# Nanobody design against an HxlR-type helix-turn-helix protein

The target is an HxlR-type helix-turn-helix protein, or possibly one domain of it, from the Bacteroidota/Chlorobiota group. The site is a mostly helical surface that mixes hydrophobic, polar and charged side chains.

Target sequence: MFVCSPETCPVTYTTSIIGGRWKPIIIYLISEGICRFGDMQRSMPLITKTMLTQELRDLERNGIIHRQVFAEIPPRVEYSLTDWGKKTLPVLQAMAVWGNEFRAKQ

The binder is a 117-residue nanobody (VHH), and its starting sequence is: EVQLVESGGGLVQPGGSLRLSCVGSGRDISNYRMGWYRQAPGQEPEFLARILPENFPKYADSVKGRFTISRDLAKSTVYLQMDYLKPEDTAVYYCNAQGWFSQPLAWGQGTQVTVSS

Backbone model:
Amino acid sequence: MFVCSPETCPVTYTTSIIGGRWKPIIIYLISEGICRFGDMQRSMPLITKTMLTQELRDLERNGIIHRQVFAEIPPRVEYSLTDWGKKTLPVLQAMAVWGNEFRAKQ
Amino acid sequence: EVQLVESGGGLVQPGGSLRLSCVGSGRDISNYRMGWYRQAPGQEPEFLARILPENFPKYADSVKGRFTISRDLAKSTVYLQMDYLKPEDTAVYYCNAQGWFSQPLAWGQGTQVTVSS
Repeated sequence: MFVCSPETCPVTYTTSIIGGRWKPIIIYLISEGICRFGDMQRSMPLITKTMLTQELRDLERNGIIHRQVFAEIPPRVEYSLTDWGKKTLPVLQAMAVWGNEFRAKQ
Repeated sequence: EVQLVESGGGLVQPGGSLRLSCVGSGRDISNYRMGWYRQAPGQEPEFLARILPENFPKYADSVKGRFTISRDLAKSTVYLQMDYLKPEDTAVYYCNAQGWFSQPLAWGQGTQVTVSS
């Protein structure tokens, strides 16, 4: 008999990687071509620079996004979704559908 | 429920210009991804342009440099400025609204654009 726990639940694992207040929004923005720190911050006026930095680092550490530095003056930094990052989009879309339906009934 | 109505289509000579309008009602469209598509008879629909709430436009390669998407939040309206029109641009033009992660919300009924000498 398997023990049900956060460590063995694939849904809990998924939310630990791409869940939370900001990570779904960041993934969405990058998928739409908003791929620079400043543009993301303007799209999310309530996020602090410190928080956006931390969220991007977490997503990069977990292999969801890729950070590329272009050698120009000043350096240009862009983020993109990895192959695994792109696979999160159908999951997040399903969550958005459910969330919109649930909110509409409140 | 958001409802979308396109206008501004018509007959124009090659090289001419038109500005299409898409007026939203029922809900404030300021927070939606708004897009323009077109469909000629017997063809698959073609993506043209979209604009995010923060005014980040994106264009299909086929229209980049000739078409400009914009929005007027006070009028709940999205525009498609079309310059240097060609006969190949002849089609019914549709606007649409999408929610988060491309969730489809609404389509307009379409407006005809005909480019002919």

All structures and binding effects described here come from computation, and none is a laboratory measurement. Residues are numbered sequentially along each chain, without an antibody numbering scheme. Mutations are always in the binder, and each design is built on and compared with the best one so far, called the template. The first template is the starting nanobody, which has no reliably modelled position on the target.

## Design 1: E54A

E54A, in CDR2, is predicted to strengthen binding. The nanobody now settles into a defined position, with its Ala54 against the target's Ser43. The old glutamate may have been too long for this spot, or repelled by the target's nearby Asp39. This design becomes the template.

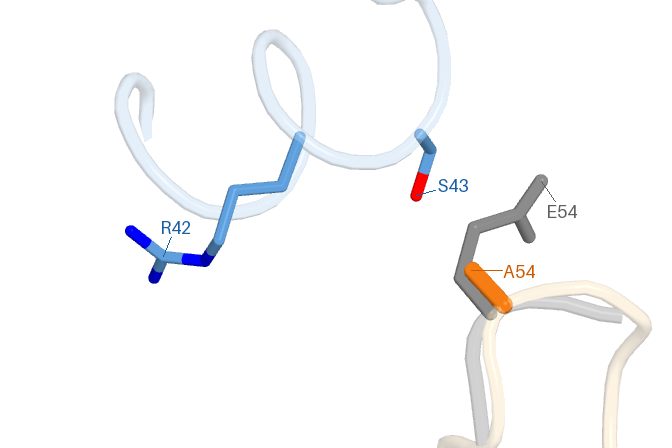
E54A beside the target's Arg42 and Ser43, with the old side chain in gray, the new one in orange and target residues in blue. Each close-up shows one of several predicted models, with close polar atoms joined by dashes; the text follows the consensus of the predictions, so the two can differ.

## Design 2: Q103Y

With Q103Y in CDR3, predicted binding is stronger. The binder's Gln103 lies against the target's Val97 and hydrogen-bonds to its Asn100. Tyrosine gives up that bond and rests on both residues, suggesting that its ring covers this helix surface better. The binder's Phe101 loses contact with the target's Leu89, but Q103Y is carried forward.

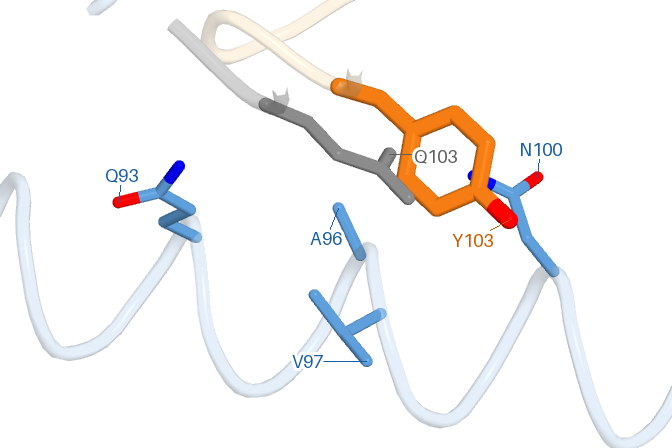
Q103Y with the target's Gln93, Ala96, Val97 and Asn100.

## Design 3: R33K

R33K, in CDR1, leaves predicted binding about the same. Both arginine and lysine form a salt bridge with the target's Glu32, and lysine also lies against it. Either positive side chain seems to serve, and the template keeps Arg33.

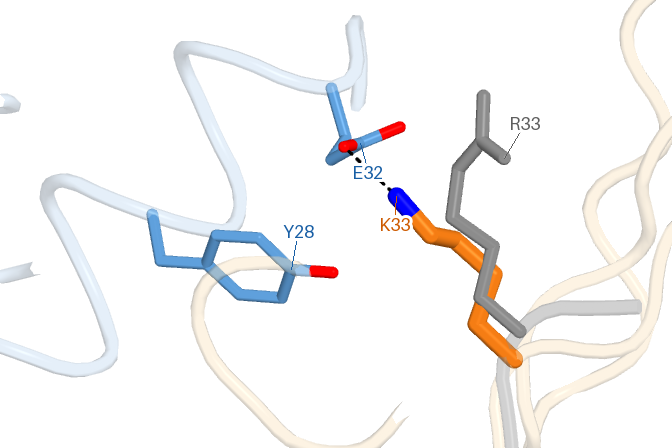
R33K near the target's Tyr28 and Glu32.

## Design 4: Y103E

Y103E underperforms in silico. Glutamate restores the glutamine's pattern, touching the target's Val97 and hydrogen-bonding to its Asn100, while the binder's Phe101 regains the target's Leu89. The hydrogen bond probably does not repay the cost of placing a charge against a valine. Tyr103 stays in the template.

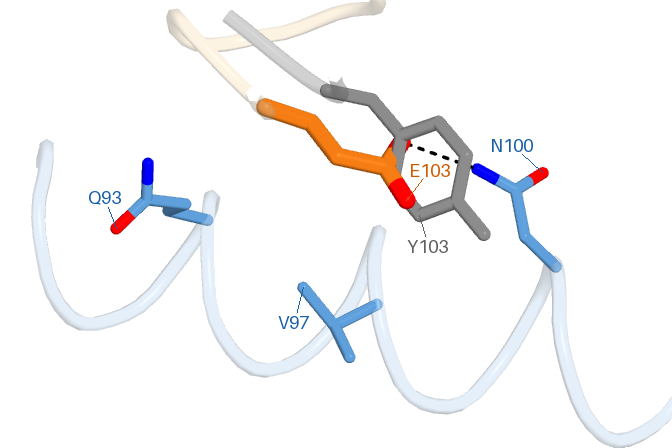
Y103E alongside the target's Gln93, Val97 and Asn100.

## Design 5: R33H, A54I and W100F

Together, R33H, A54I and W100F are predicted to weaken binding. The binder's His33 abandons the salt bridge with the target's Glu32, instead touching and hydrogen-bonding to its Tyr28. Isoleucine at 54 reaches beyond the target's Ser43 to Ile34 and Asp39. Phenylalanine at 100 keeps tryptophan's contact with the target's Tyr28 but loses Ile25.

The lost charge pair and crowding at 54 are both plausible causes, and this design cannot separate them. The template is unchanged.

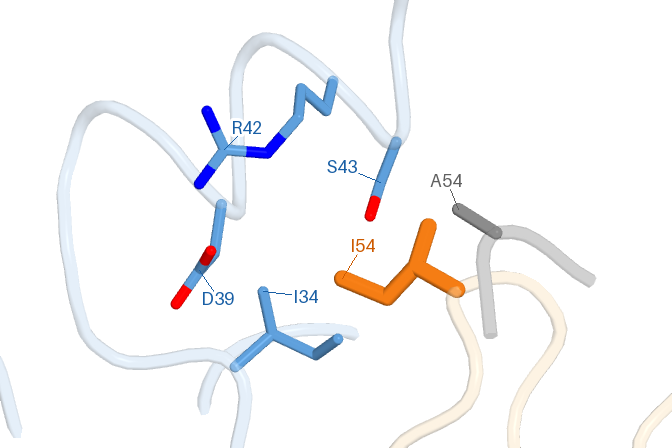
A54I among the target's Ile34, Asp39, Arg42 and Ser43.

## Design 6: R33N, F56L and F101Y

Predicted binding is far weaker with R33N, F56L and F101Y, and the nanobody no longer docks convincingly. In the template, Arg33 pairs with the target's Glu32 and Phe56 lies on its Ile34 and Asp39. The binder's Phe101 sits among the target's Pro24, Tyr28, Leu92, Gln93 and Ala96, with a backbone hydrogen bond to Gln93. All three anchors change at once, so none can be singled out, and the mutations are dropped.

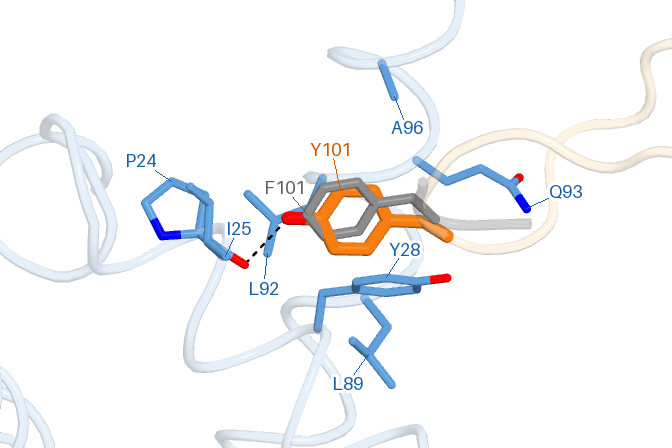
F101Y with the target's Pro24, Ile25, Tyr28, Leu89, Leu92, Gln93 and Ala96.

## Design 7: G99W

G99W, in CDR3, underperforms the template in silico. The binder's Gly99 only grazes the target's Tyr28, whereas tryptophan lies on the target's Asn100. Meanwhile the binder's Tyr103 loses both of its packing partners, the target's Val97 and Asn100. The bulky indole appears to displace a useful neighbor, and Gly99 is retained.

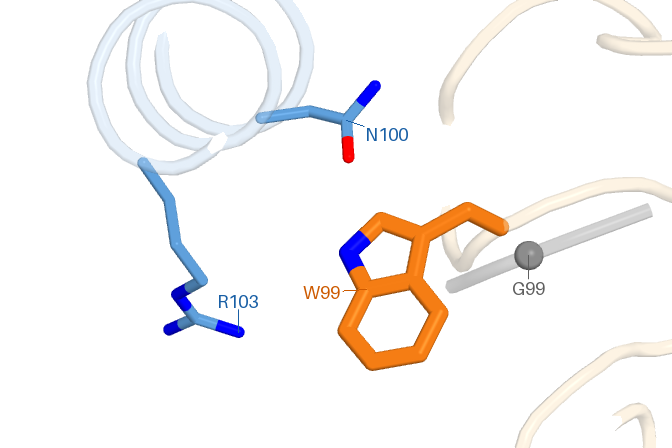
G99W next to the target's Asn100 and Arg103.

## Design 8: F101Y

F101Y on its own is predicted to weaken binding. The added hydroxyl allows a hydrogen bond to the backbone of the target's Pro24. The ring keeps the target's Tyr28, Leu92 and Gln93 and picks up Leu89, but no longer packs against Pro24 or Ala96. This largely hydrophobic pocket seems to fit an unsubstituted ring better, so the template keeps Phe101.

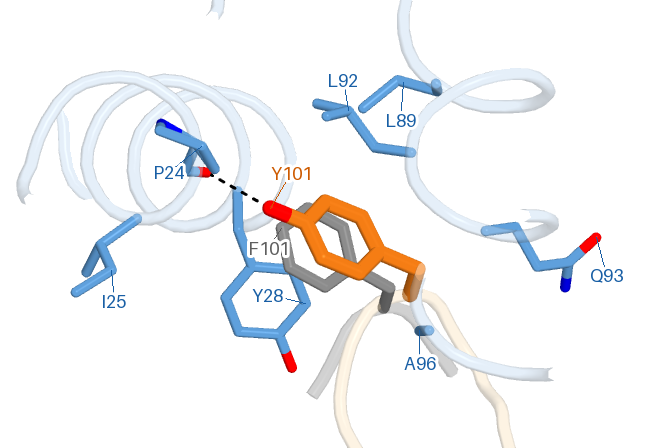
F101Y amid the target's Pro24, Ile25, Tyr28, Leu89, Leu92, Gln93 and Ala96.

## Design 9: W100P

W100P, in CDR3, outperforms the template in silico. Tryptophan touches the target's Ile25 and Tyr28, while proline touches only Tyr28, and the binder's Phe101 gains the target's Leu89. That last contact also appears in designs 4, 5 and 7, so it is a poor explanation. Proline restricts the backbone and may hold the loop in a shape that presents Phe101 well. This design is the new template.

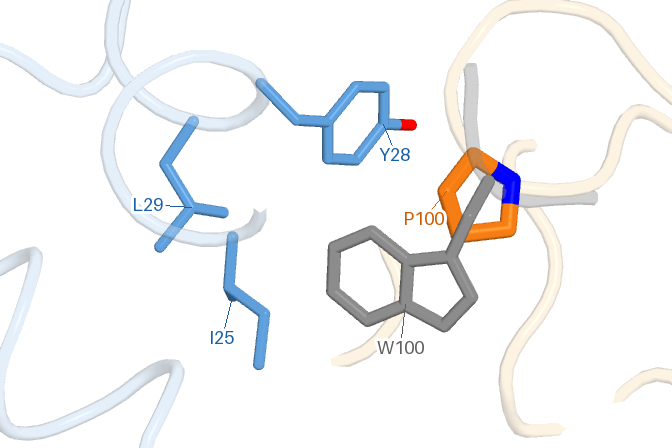
W100P by the target's Ile25, Tyr28 and Leu29.

## Design 10: Y32L and Y103P

Pairing Y32L with Y103P gives stronger predicted binding. Position 32, in the binder's CDR1, has no lasting target contact before or after. The binder's Tyr103 lies on the target's Val97 and Asn100 and hydrogen-bonds to its Glu101, whereas proline merely brushes Val97.

The neighboring contacts shift too. The binder's Ser102 gains a hydrogen bond to the target's Asn100, and Phe101 reaches the target's Ile27 while losing Leu89 and the backbone bond to Gln93. A reseated CDR3 could explain the gain, though neither mutation is tested alone. Both enter the template.

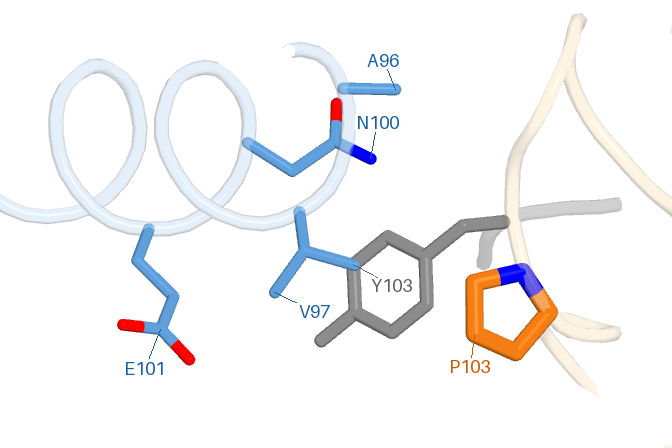
Y103P with the target's Ala96, Val97, Asn100 and Glu101.

## Design 11: F56H

Predicted binding is weaker with F56H in CDR2. Phenylalanine here covers the target's Ile34, Asp39 and Arg42. Histidine keeps the first two, loses Arg42 and adds a hydrogen bond to the target's Ser43. The smaller, more polar ring is probably a poorer cover for the exposed isoleucine, and Phe56 remains.

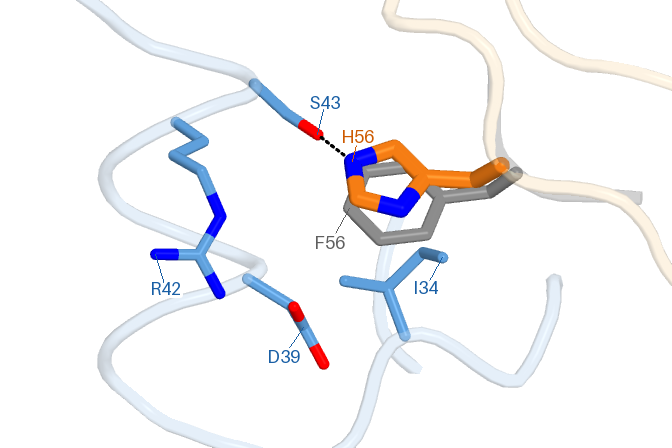
F56H facing the target's Ile34, Asp39, Arg42 and Ser43.

## Design 12: F56D and P103L

F56D with P103L underperforms badly in silico, leaving no dependable model of the complex. Aspartate would take the binder's ring off the target's Ile34 and put a negative charge near its Asp39. Leucine replaces a proline that scarcely meets the target's Val97 but may shape CDR3. Design 11 makes position 56 a reasonable suspect, although either mutation could contribute. Neither is kept.

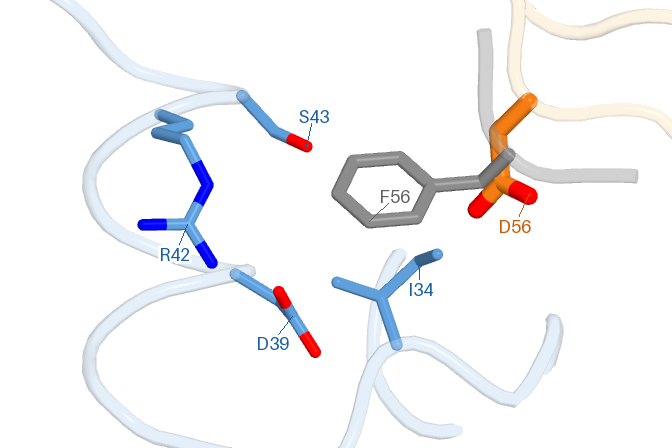
F56D with the target's Ile34, Asp39, Arg42 and Ser43.

## Design 13: R33K, N55G and G99L

The combination of R33K, N55G and G99L is predicted to strengthen binding. Lysine preserves the salt bridge with the target's Glu32, as in design 3. The binder's position 55 makes no persistent contact as either asparagine or glycine. Leucine at 99 lightly touches the target's Asn100 and Arg103, where glycine has no steady partner.

These small contact changes do not clearly explain the result. Glycine may ease a turn in CDR2, or leucine may add surface without tryptophan's crowding. All three mutations join the template.

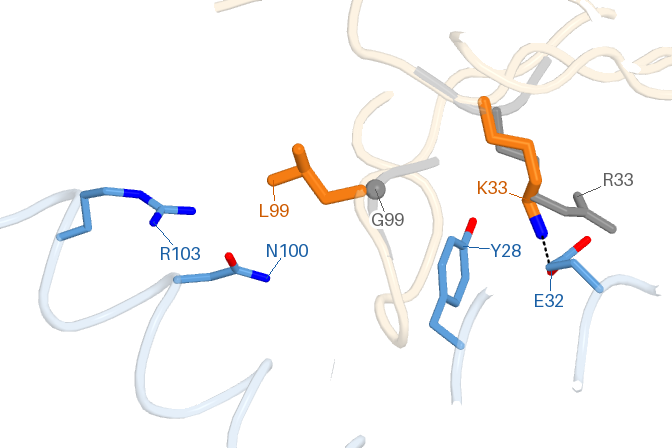
R33K and G99L with the target's Tyr28, Glu32, Asn100 and Arg103.

## Design 14: A54L

A54L makes predicted binding much weaker. Leucine keeps alanine's contact with the target's Ser43 and adds Arg42, so more contact is not necessarily better. Glutamate, isoleucine and leucine at this binder position all occur in less favorable designs than their alanine counterparts, which suggests room for only a small side chain. Ala54 stays.

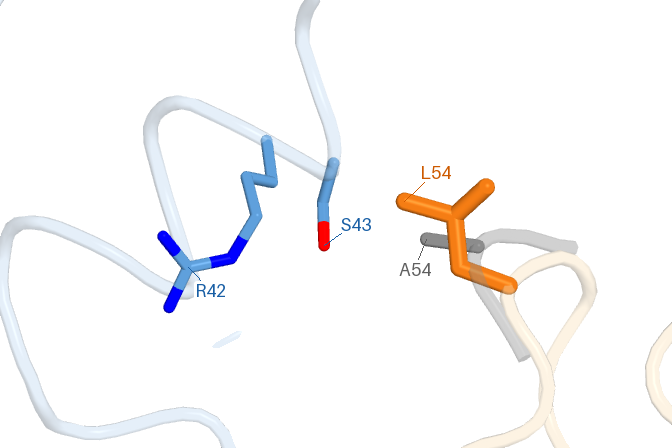
A54L against the target's Arg42 and Ser43.

## Design 15: K33R, L99E and P100G

K33R, L99E and P100G together underperform by a wide margin in silico. Arginine maintains the salt bridge to the target's Glu32, and the binder's Glu99 forms a new one with the target's Arg103. However, glycine at 100 keeps little of proline's contact with the target's Tyr28. The binder's Phe101 loses the target's Pro24 and gains Leu89, while Pro103 settles onto the target's Val97.

Since arginine and lysine are equivalent in design 3, the CDR3 mutations are the likelier cause, perhaps through a loosened loop. The template stands.

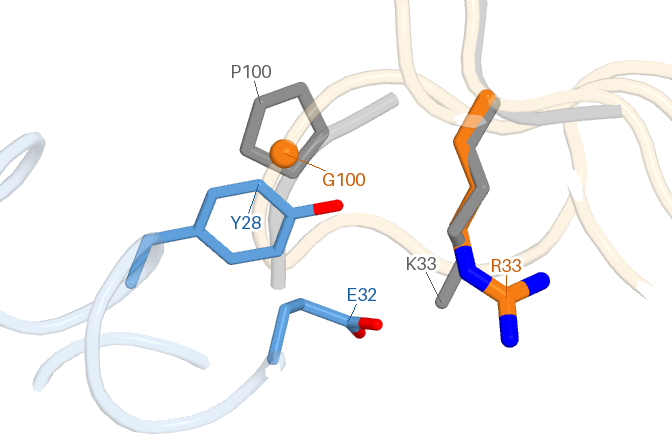
K33R and P100G near the target's Tyr28 and Glu32.

## Design 16: L52K, F56Y and F101D

L52K, F56Y and F101D are predicted to weaken binding severely, and no reliable docking emerges. In the template, Leu52 rests on the target's Glu32 and Ile34, Phe56 on its Ile34 and Asp39, and Phe101 in its hydrophobic pocket. All three become more polar, and two become charged. Burying aspartate in the pocket would probably be especially costly, but the effects are not separated. None is adopted.

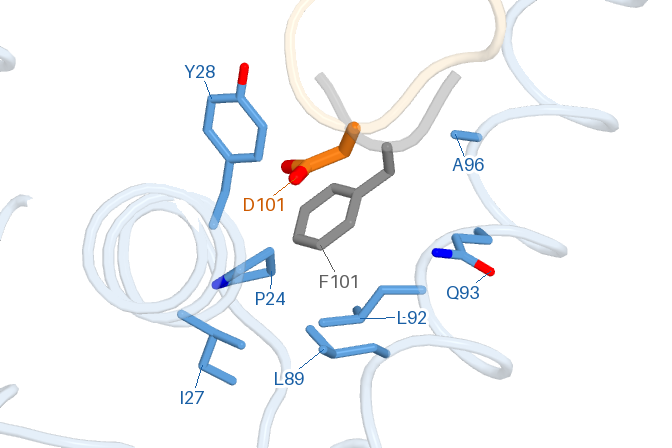
F101D, laid onto the template's pose, with the target's Pro24, Ile27, Tyr28, Leu89, Leu92, Gln93 and Ala96.

## Design 17: F101I

With F101I, predicted binding is far weaker. Isoleucine keeps the target's Tyr28, Leu92 and Gln93 but misses Pro24 and Ile27, and the binder's Pro103 moves against the target's Val97. Hydrophobicity alone seems insufficient, as the shorter, branched side chain cannot span the pocket like a flat ring. Phe101 is retained.

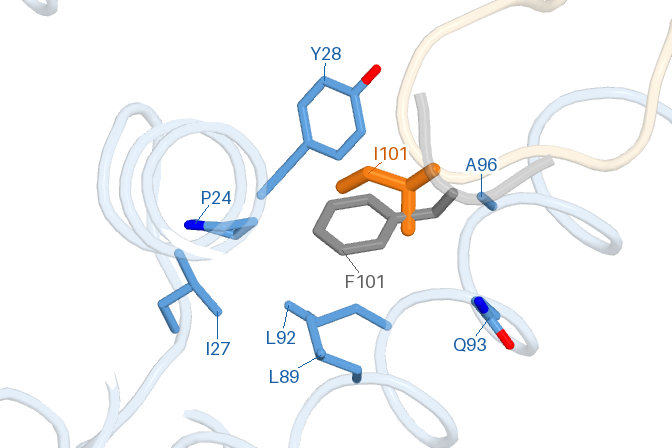
F101I within the target's Pro24, Ile27, Tyr28, Leu89, Leu92, Gln93 and Ala96.

## The final design

Design 13 is the best overall, with a confidently modelled interface and far stronger predicted binding than the start. It differs from the starting nanobody by Y32L, R33K, E54A, N55G, G99L, W100P and Q103P.

Final sequence: EVQLVESGGGLVQPGGSLRLSCVGSGRDISNLKMGWYRQAPGQEPEFLARILPAGFPKYADSVKGRFTISRDLAKSTVYLQMDYLKPEDTAVYYCNAQLPFSPPLAWGQGTQVTVSS

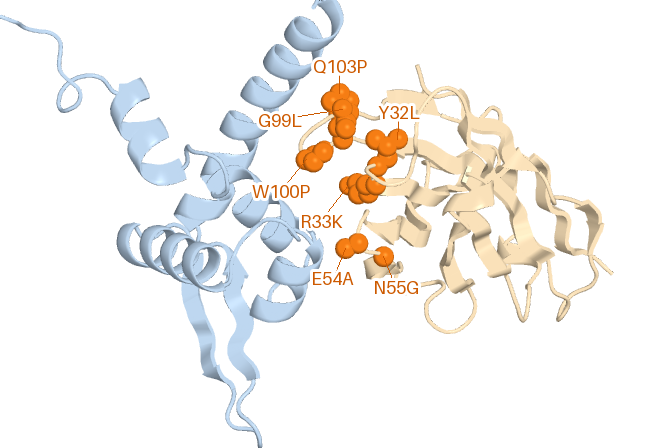
The whole final complex, with the target in pale blue, the binder in pale orange and side chains that differ from the start as orange spheres.

## What this target wants from a binder

The predictions favor a phenylalanine at binder position 101, filling the pocket formed by the target's Pro24, Ile27, Tyr28, Leu92 and Gln93. On one side of it, a rigid Pro100 rests on the target's Tyr28, and on the other, Ser102 hydrogen-bonds to the target's Asn100. Leu99 and Pro103 fit the binder's loop, although their benefit is seen only alongside other mutations.

At the second patch, the modelled interface pairs the target's Glu32 with positive charge, supplied by lysine or arginine at binder position 33 and by Arg50, which also hydrogen-bonds to that glutamate's backbone. The binder's Leu52 and Phe56 cover the target's Ile34, and a small Ala54 fits against its Ser43.

The predictions disfavor polar or shorter replacements for the two phenylalanines, larger side chains at 54, tryptophan at 99 and glutamate at 103. Designs that lose the positive charge at 33 or put glycine at 100 also fare poorly, though always with other mutations present. A new hydrogen bond or salt bridge is not expected to help when it comes at the expense of hydrophobic fit.